# Redesigning an antibody interface on the translation inhibitor RaiA

The target is the ribosome-associated translation inhibitor RaiA from a Lentisphaerota bacterium, possibly a single domain of it. Proteins of this family bind ribosomes and slow translation. The binder is an antibody Fv, made of a heavy variable domain (VH) and a light variable domain (VL).

Target sequence: MSIEITARHAKIHDRLQDYARGKADGLCLDFPKIENVHVILEFERHVYRAQVVVQSKGAQVVGVGEHEENVVTAIDEAMEKATRQLRKQREKRVEARHGA

The site combines three surfaces. An acidic loop supplies E68 and E69, followed by the polar N70 and the helix residues V71, V72 and T73. A second helix contributes R15, L16 and Y19, which offer both positive charge and greasy surface. Around them lie the basic or histidine side chains K11, H13, H46 and H67.

Starting design, VH then VL: VH: EVQLQESGPSLVKPSQTLSLTCSVTGDSVSSGSSSWIRKFPGNKLEYMGYIKSKGKTTYHPSLKSRISITRDTSKNQYYLQLNSVTTEDTATYYCARRGLAYWGQGTSVTVSS VL: DIVLTQSPATLSVTPGDSVSLSCRASQSVAIALHWYQQKSHESPRLLIKYESILLSGIPSRFSGSGSGTDFTLSINSVETEDFGMYFCQQNRKSPKTFGGGTKLEIK

Here is the predicted structure of the unmutated complex.
């Protein structure tokens, strides 16, 4: 399991990257089957953007968040979207076992 | 060198509408969020609301029924309208931009008969 | 609404003292907690964003720490120019809110 944070703008200070890493760590704890998490942080055209790409066995989940003022909000939104998709995948696996 | 300057009346009668202008230089109102904040007597700060770069507004719930924030991108200005004012609206009003990184000098408004 | 409680309300010190100002949030704001200074007859000035990022031009004697609900602004060796009001502000959840402020004054 690995976590990678990519910051594509000088306005994305180290403390913000540390925040993203902490959220990715928490994601990996909640979903042990995760193999890789890549968080991409950008600031373009006056908008902060966070993209979370999660690789699991045979599956990929992508969450995206954006905010004009607050990179923490962008990161939180991206993580929430990724979490929702991971929960759906886990629930689908549980239902398949149960129905079998 | 981003500069913000508030302008408008210093005295408004109860039940009237308070109208303020924020003039912006060194930055475009269409390229970031534009906010209004007020400071009451006693040093209490209230975030009133903002208008996003694409024109969507968000207002403090307690003001939602009587506040309007608008802008004119050709004049590089944005505006506050606060309807039906009372003496409780007496405050120093500030415009601020880019997540409160840039502030105007503030304008004192008294609501009195 | 997230309530930010600042303490103490007033802090009286002599130049050269080191001080800590507290801001407590009624629920977690993660790192979306910012500190402002407002001197008499001036506009607020952003000192620290995201709990610990010092703005360009702010003296290194200012520092911030904390996360979640408990935050601290520290001033190492207060100078005469530091007296005034200090406010914390959160922007994690709408509506954005400010603390009630701490007045830093000369003893």
């Amino acid at each position: 399991m690995s976590i990678e944070i990519t910051a594509r703008h000088a306005k994305i200070h180290d403390r913000l990257q540390d925040y993203a890493r902490g959220k990715a760590d928490g994601l990996c704890l909640d979903f042990p089957k995760i193999e890789n998490v890549h968080v991409i942080l950008e600031f373009e055209r006056h908008v902060y953007r966070a993209q979370v790409v999660v690789q699991s066995k045979g599956a990929q989940v992508v969450g995206v968040g954006e905010h004009e003022e607050n990179v923490v909000t962008a990161i939180d939104e991206a993580m929430e979207k990724a979490t929702r998709q991971l929960r759906k995948q886990r629930e689908k696996r549980v239902e398949a076992r149960h129905g079998a | 060198e981003v500069q913000l300057q508030e302008s408008g009346p210093s005295l408004v009668k109860p039940s009237q509408t308070l109208s303020l202008t924020c003039s912006v230089t060194g930055d475009s109102v269409s390229s970031g969020s534009s906010s209004w904040i007020r400071k009451f007597p006693g040093n209490k700060l209230e975030y009133m609301g903002y208008i996003k770069s694409k024109g969507k507004t968000t207002y403090h719930p307690s003001l939602k029924s009587r506040i309007s924030i608008t802008r004119d991108t050709s004049k590089n200005q944005y505006y506050l309208q606060l309807n039906s004012v009372t003496t409780e609206d007496t405050a120093t009003y500030y415009c601020a931009r880019r997540g409160l990184a840039y502030w105007g000098q503030g304008t004192s408004v008294t609501v009195s008969s | 609404d997230i309530v930010l409680t600042q303490s103490p309300a007033t802090l009286s010190v002599t130049p050269g003292d080191s001080v800590s100002l507290s801001c407590r949030a009624s629920q977690s704001v993660a790192i979306a907690l910012h500190w402002y200074q407002q001197k008499s007859h001036e506009s607020p000035r952003l000192l620290i964003k995201y709990e610990s990022i010092l703005l360009s031009g702010i003296p290194s004697r200012f520092s911030g720490s904390g996360s979640g609900t408990d935050f601290t602004l520290s001033i190492n060796s207060v100078e005469t120019e530091d007296f005034g009001m200090y406010f914390c502000q959160q922007n994690r959840k709408s509506p954005k809110t400010f603390g009630g402020g701490t007045k830093l004054e000369i003893k």

Residues are numbered sequentially along each chain. In the starting model, VH reached the acidic loop: S33 and S53 hydrogen-bonded to E69 and E68, K52 lay against E68, and S31 and R98 met H46. VL covered the helices: I31 touched R15, Y19 and V72, Y50 sat over L16, V71 and V72, and E51 formed a salt bridge with R15. VL N91 hydrogen-bonded to N70, and K96 paired with E69.

Both the structures and the binding outcomes below come from computation; no experiment has yet tested them.

## Step 1: VL A32S

It was through A32S in VL that the binder was modified, and its predicted affinity for the target rose. The replacement became part of the baseline.

Position 32 is in CDR-L1, facing the target's N70. The original alanine made only marginal contact with N70 and V72. The serine hydrogen-bonded to N70. Because this was the only change, the gain can be assigned to it, and the likely reason is that a hydroxyl can satisfy a polar neighbor where a methyl group cannot.

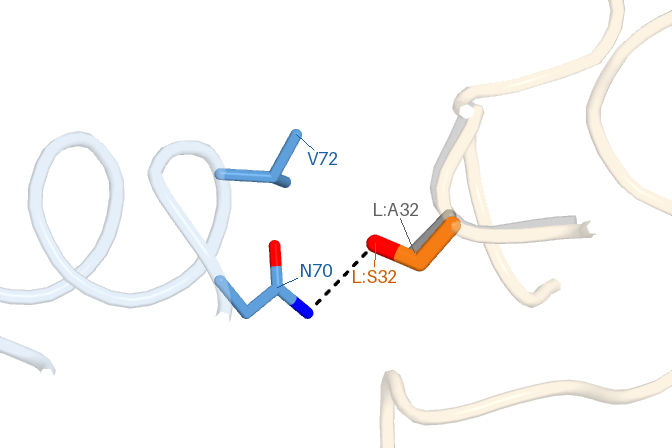
VL A32S near target residues N70 and V72, with the old side chain in gray, the new one in orange and the target in blue. Dashes in these pictures mark polar contacts in a single prediction; a bond that most other predictions lack is treated as absent in the text.

## Step 2: VH G99Q and VL Y50D

Looking at G99Q in VH with Y50D in VL, the predicted binding verdict was unfavorable. The baseline stayed as it was.

VH position 99 is in CDR-H3, beside the target's E69. Glycine had little contact there, while the glutamine side chain hydrogen-bonded to the E69 backbone and lay against that residue. VL position 50, in CDR-L2, went the other way. Y50 had covered L16, N70, V71 and V72, with side-chain hydrogen bonds to N70 and to the backbone of E69 and V71; D50 kept only its contact with L16. VL N91 also lost its packing against N70. The loss of the large aromatic side chain probably outweighed what Q99 added, though the pair was not separated.

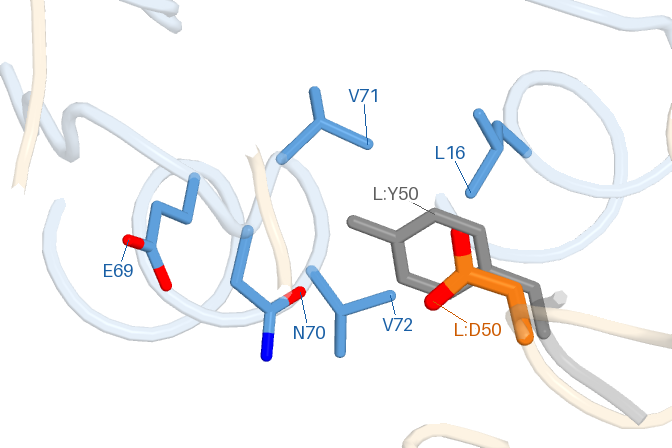
VL Y50D near target residues L16, E69, N70, V71 and V72.

## Step 3: VL K49H and VL R92N

Introduced into the binder, K49H and R92N, both in VL, gave a predicted affinity that was conserved. The replacements were not carried forward.

K49 is a framework residue that had only grazed the target's H13, and H49 made no lasting contact. R92, in CDR-L3, had formed a salt bridge with D76; N92 was left with slight contact to D76 and N70. The salt bridge may therefore have contributed little, although an opposing effect from K49H cannot be excluded.

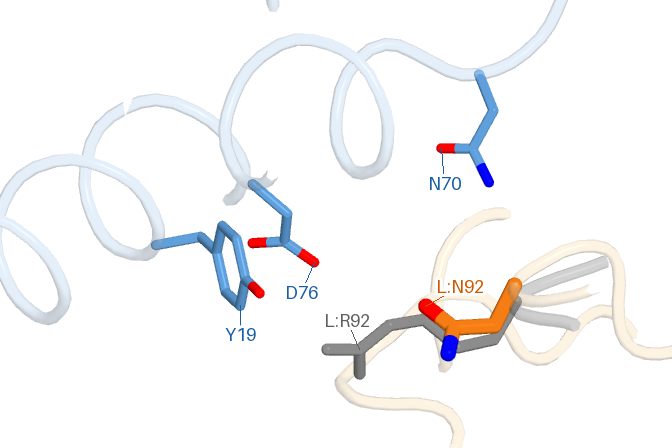
VL R92N near target residues Y19, N70 and D76.

## Step 4: VH S53G

According to the prediction, the VH S53G variant bound the target worse than the baseline, which was retained.

Position 53 is in CDR-H2, next to the target's E68. Serine held E68 twice, through its backbone and through its side chain. Glycine kept the backbone hydrogen bond but had no side chain to make the other. VH R98 gained packing against H46, which did not compensate. With a single replacement, the inference is fairly direct: the serine hydroxyl was useful opposite this acidic residue.

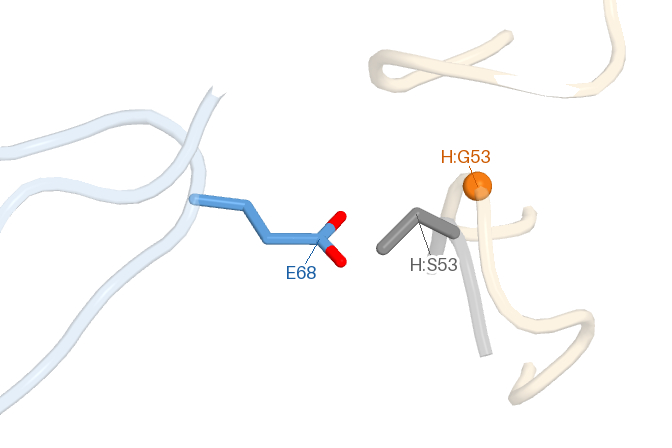
VH S53G near target residue E68.

## Step 5: VH G99A and VL N91D

It seemed from the modeling that the variant with G99A in VH and N91D in VL bound the target more strongly than the baseline. Both replacements were carried forward.

At VH position 99, alanine rested against E69 and its backbone hydrogen-bonded to that residue, where glycine had made only slight contact. At VL position 91, in CDR-L3, asparagine had bonded to N70 through both backbone and side chain and packed against it; aspartate kept just the side-chain hydrogen bond. The contacts point to A99 as the likelier source of the gain, since a small methyl group adds surface without much bulk, but the two changes were tested together.

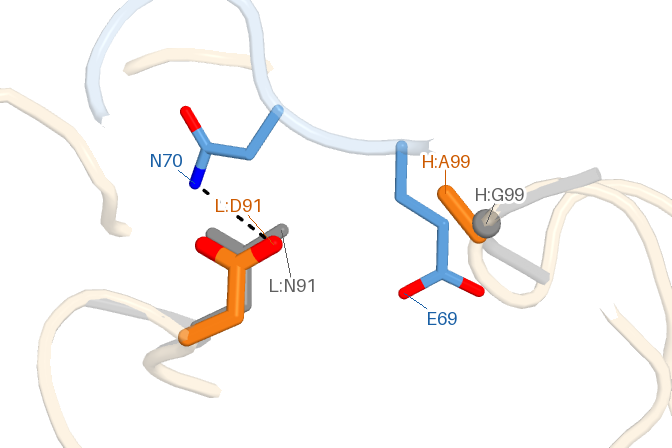
VL N91D and VH G99A near target residues E69 and N70.

## Step 6: VH S33G with VL S32T, Y50N and E51K

Incorporating S33G in VH together with S32T, Y50N and E51K in VL was predicted to reduce affinity. The baseline was unchanged.

VH S33, in CDR-H1, had hydrogen-bonded to E69 and packed against it; G33 only brushed E68. In VL, T32 touched V72 but lost the hydrogen bond to N70 made by S32. N50 kept contact with L16 and bonded to N70, yet gave up the rest of the tyrosine's coverage. K51 lost the salt bridge that E51 had made with R15, as expected when a positive charge faces another. Several useful contacts vanished together, so no one replacement can be blamed.

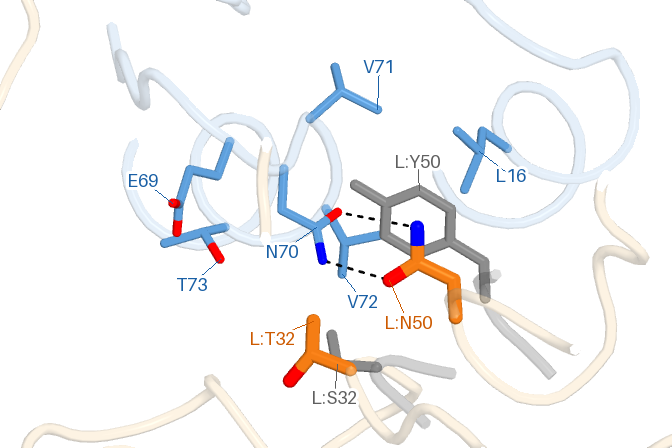
VL Y50N and VL S32T near target residues L16, E69, N70, V71, V72 and T73.

## Step 7: VH A99G and VL S32A

It was through A99G in VH and S32A in VL that the binder was modified, and its predicted affinity for the target fell. Neither replacement was kept.

Both changes restored the starting residues. G99 lost the backbone hydrogen bond to E69 and the packing against it, and A32 lost the hydrogen bond to N70. VL Y50 exchanged packing against N70 for a hydrogen bond to it. The decline fits the idea that a small side chain at VH 99 and a hydroxyl at VL 32 both helped, without showing how much each mattered.

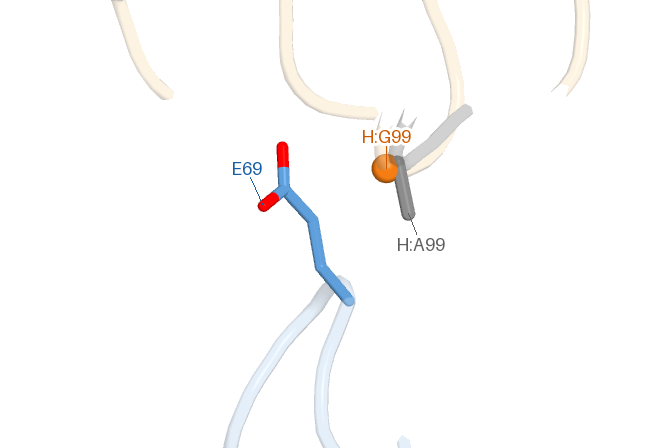
VH A99G near target residue E69.

## Step 8: VH L100M and VL L55E

Looking at L100M in VH with L55E in VL, the predicted binding verdict was favorable. Both replacements joined the baseline.

VH 100 is in CDR-H3 and VL 55 in CDR-L2. Neither position had steady contact with the target before or after the change, so the contacts do not explain the gain. Nor can it be assigned to one replacement.

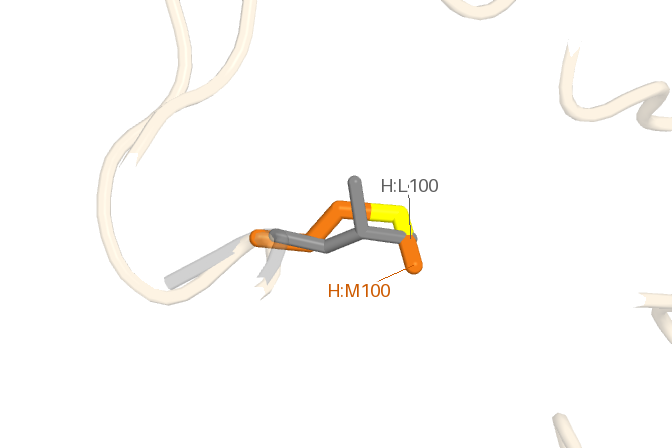
VH L100M, with no target residue close enough to be drawn.

## Step 9: VH S33R, Y50V and S53K with VL R92N

Introduced into the binder, S33R, Y50V and S53K in VH with R92N in VL gave a predicted affinity that was compromised. The baseline stood.

On paper, the new basic residues suited the acidic loop. R33 formed a salt bridge with E68, hydrogen-bonded to H67 and lay against E68 and E69. K53 packed against E68, kept the backbone hydrogen bond there, and reached the backbone of R45. In exchange, the serine side-chain hydrogen bonds to E69 and E68 were lost, as was VH S31's packing against H46. V50 lost the slight contacts of VH Y50, and N92 lost the salt bridge to D76. A plausible reason is that long side chains fitted poorly where small serines had been, so extra charge pairing did not pay.

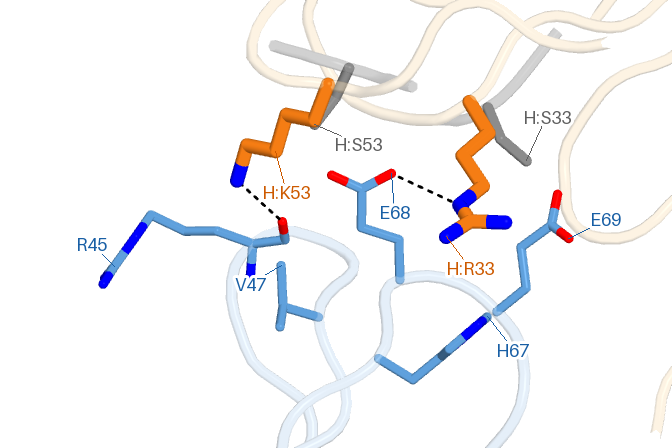
VH S33R and VH S53K near target residues R45, V47, H67, E68 and E69.

## Step 10: VH S53T with VL A30T, I53V and R92G

According to the prediction, the variant with S53T in VH and A30T, I53V and R92G in VL bound the target better than the baseline. All four replacements were carried forward.

VH T53 kept both hydrogen bonds to E68 and added packing against it. VL T30, in CDR-L1, settled against Y19, which A30 had scarcely reached. VL V53, in CDR-L2, still touched H13 and R15 but no longer L16. G92 gave up the salt bridge to D76 along with an unfavorable closeness to K23. VH R98 also lost its hydrogen bond to H46. Threonine's extra methyl group, at VH 53 and VL 30, may have improved coverage, but the four effects remain entangled.

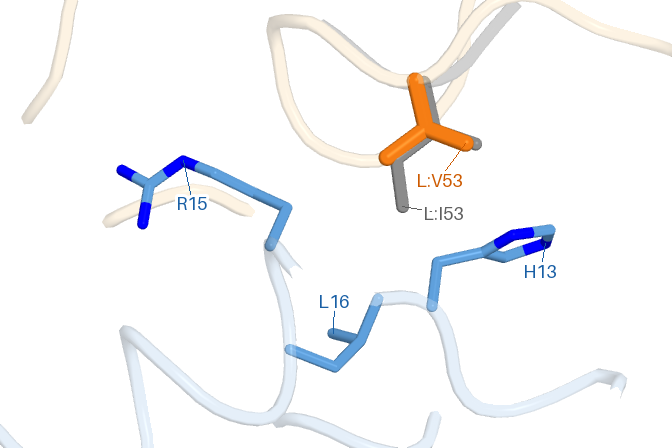
VL I53V near target residues H13, R15 and L16.

## Step 11: VL Y50L and VL D91E

It seemed from the modeling that the variant with Y50L and D91E, both in VL, bound the target far less strongly than the baseline, which was kept.

L50 still covered L16 and V72 but lost N70, V71 and the tyrosine's hydrogen bonds to the backbone of E69 and V71. E91 kept its hydrogen bond to N70 and packed against it, while bringing its negative charge close to E69. VH Y50 also lost contact with E69. Leucine is greasy but cannot hydrogen-bond through its side chain, which probably accounts for part of the drop.

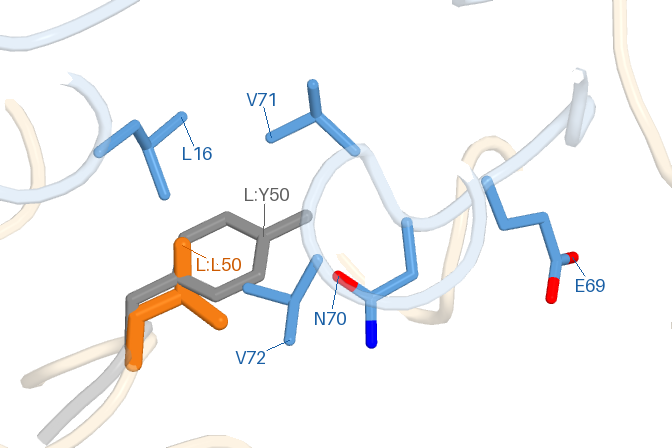
VL Y50L near target residues L16, E69, N70, V71 and V72.

## Step 12: VH S31L, S33A and T53V with VL Y50I

Incorporating S31L, S33A and T53V in VH with Y50I in VL was predicted to reduce affinity by a large margin. The baseline was untouched.

L31 still touched H46 but lost the backbone hydrogen bond. A33 stayed against E69 without the serine's hydrogen bond, and V53 kept only its backbone hydrogen bond to E68. In VL, I50 retained L16 alone. VH Y50 lost its contact with E69, while VL D91 gained a backbone hydrogen bond to N70. All four replacements exchanged a hydroxyl-bearing side chain for a purely hydrocarbon one, a likely handicap beside such a polar loop.

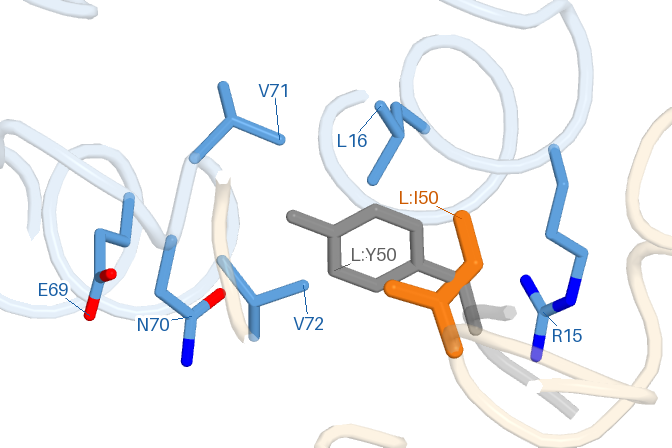
VL Y50I near target residues R15, L16, E69, N70, V71 and V72.

## Step 13: VL Y50N and VL D91N

It was through Y50N and D91N, both in VL, that the binder was modified, and its predicted affinity for the target fell steeply. The baseline did not change.

N50 touched L16 and V72 and hydrogen-bonded to N70, but lost the tyrosine's wider coverage and its bonds to the backbone of E69 and V71. N91 preserved the hydrogen bond to N70. VL T30 gained contacts with Y19 and D76, whereas VH A99 lost its backbone hydrogen bond to E69 and VL I31 its contact with R15. The small polar N50 probably could not replace a large aromatic side chain, though D91N may have contributed.

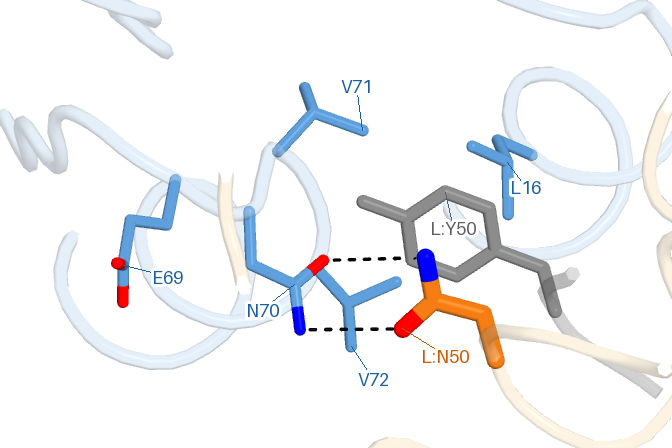
VL Y50N near target residues L16, E69, N70, V71 and V72.

## Step 14: VH S31N and VL I31V

Looking at S31N in VH with I31V in VL, the predicted binding verdict was unfavorable. The baseline remained in place.

VH N31 kept the serine's contacts with H46 and added a side-chain hydrogen bond. VL V31 still touched R15, Y19 and V72. The recorded loss was elsewhere: VH A99 no longer made its backbone hydrogen bond to E69. That loss, or the smaller size of valine, may explain the result, but the evidence is thin.

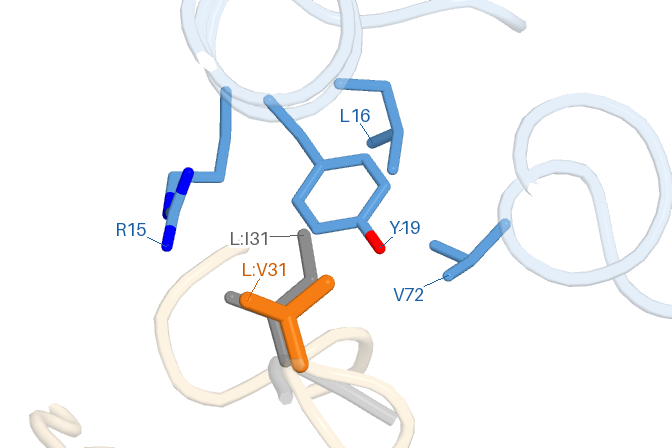
VL I31V near target residues R15, L16, Y19 and V72.

## Step 15: VH K52R and VL I31M

Introduced into the binder, K52R in VH and I31M in VL gave a predicted affinity that was compromised. Neither was adopted.

VH R52, in CDR-H2, lay against E68 as K52 had, with its positive charge preserved. VL M31 touched the same R15, Y19 and V72 as isoleucine. The contacts therefore do not explain the decline.

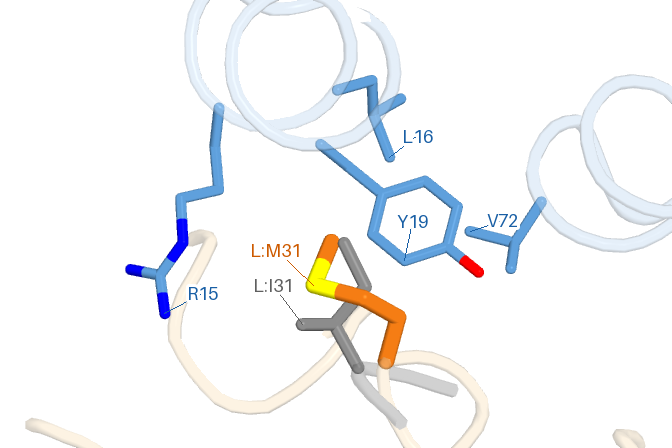
VL I31M near target residues R15, L16, Y19 and V72.

## Step 16: VH K52E and VH T53S

According to the prediction, the variant with K52E and T53S, both in VH, bound the target no differently from the baseline, which was left unchanged.

E52 stayed against E68 but placed two negative charges close together. S53 kept both hydrogen bonds to E68 and lost only the packing that threonine had added. The expected charge penalty did not show in the outcome, perhaps because the contact at position 52 mattered little.

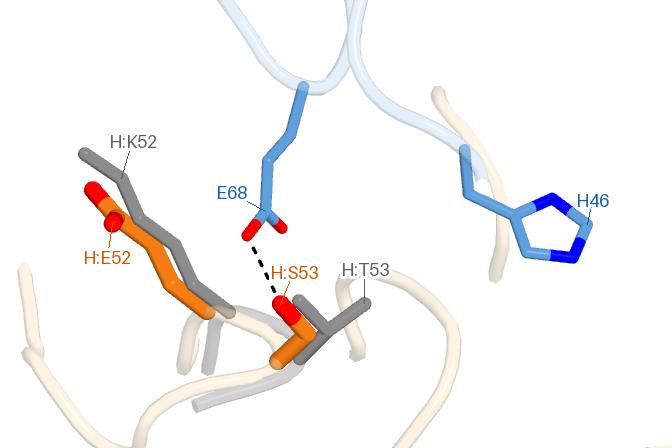
VH T53S and VH K52E near target residues H46 and E68.

## The final design

The best design was the baseline set at step 10, predicted to bind far better than the start. It carried S53T, G99A and L100M in VH, and A30T, A32S, I53V, L55E, N91D and R92G in VL.

Final design, VH then VL: VH: EVQLQESGPSLVKPSQTLSLTCSVTGDSVSSGSSSWIRKFPGNKLEYMGYIKTKGKTTYHPSLKSRISITRDTSKNQYYLQLNSVTTEDTATYYCARRAMAYWGQGTSVTVSS VL: DIVLTQSPATLSVTPGDSVSLSCRASQSVTISLHWYQQKSHESPRLLIKYESVLESGIPSRFSGSGSGTDFTLSINSVETEDFGMYFCQQDGKSPKTFGGGTKLEIK

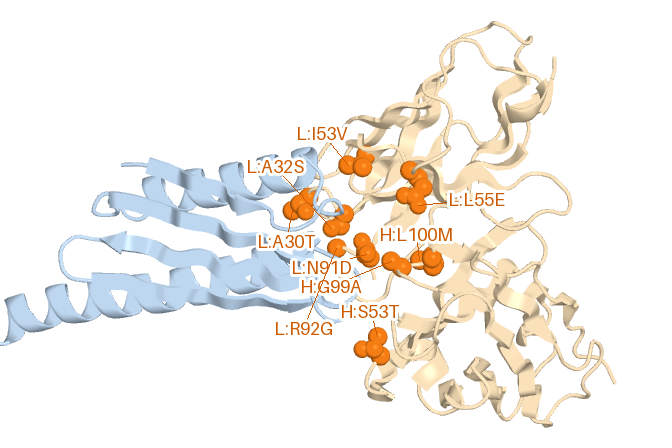
The whole final complex, with the target in pale blue, the binder in pale orange and the side chains that differ from the start as orange spheres.

## What this target wants from a binder

The predictions favor a large aromatic residue with a hydroxyl at VL 50, where tyrosine spans L16, N70, V71 and V72 and bonds to the loop backbone. Aspartate, asparagine, leucine and isoleucine all appeared in weaker variants, always with other changes, so the pattern is consistent but not isolated.

Against the acidic loop, they favor small hydroxyl side chains. At VH 53, serine or threonine served E68; removing the side chain was unfavorable on its own, and lysine and valine appeared only in weaker combinations. At VH 33, serine was never bettered by glycine, arginine or alanine, though none was tested alone. Alanine at VH 99 looks preferable to glycine beside E69, again from paired changes. At VL 32, serine suits N70, with direct support from a single replacement.

On the helix side, isoleucine at VL 31 is the safer choice over valine or methionine, for reasons the contacts leave unclear. Glutamate at VL 51 pairs sensibly with R15, and lysine there is best avoided on charge grounds, although its effect was not isolated. Aspartate at VL 91 keeps a hydrogen bond to N70, but its advantage over asparagine is unproven.

VH 52 and VL 92 appear more forgiving. The broader lesson is to avoid trading well-fitted small or aromatic side chains for longer charged or purely greasy ones: in these predictions, adding a salt bridge did not by itself make a better binder.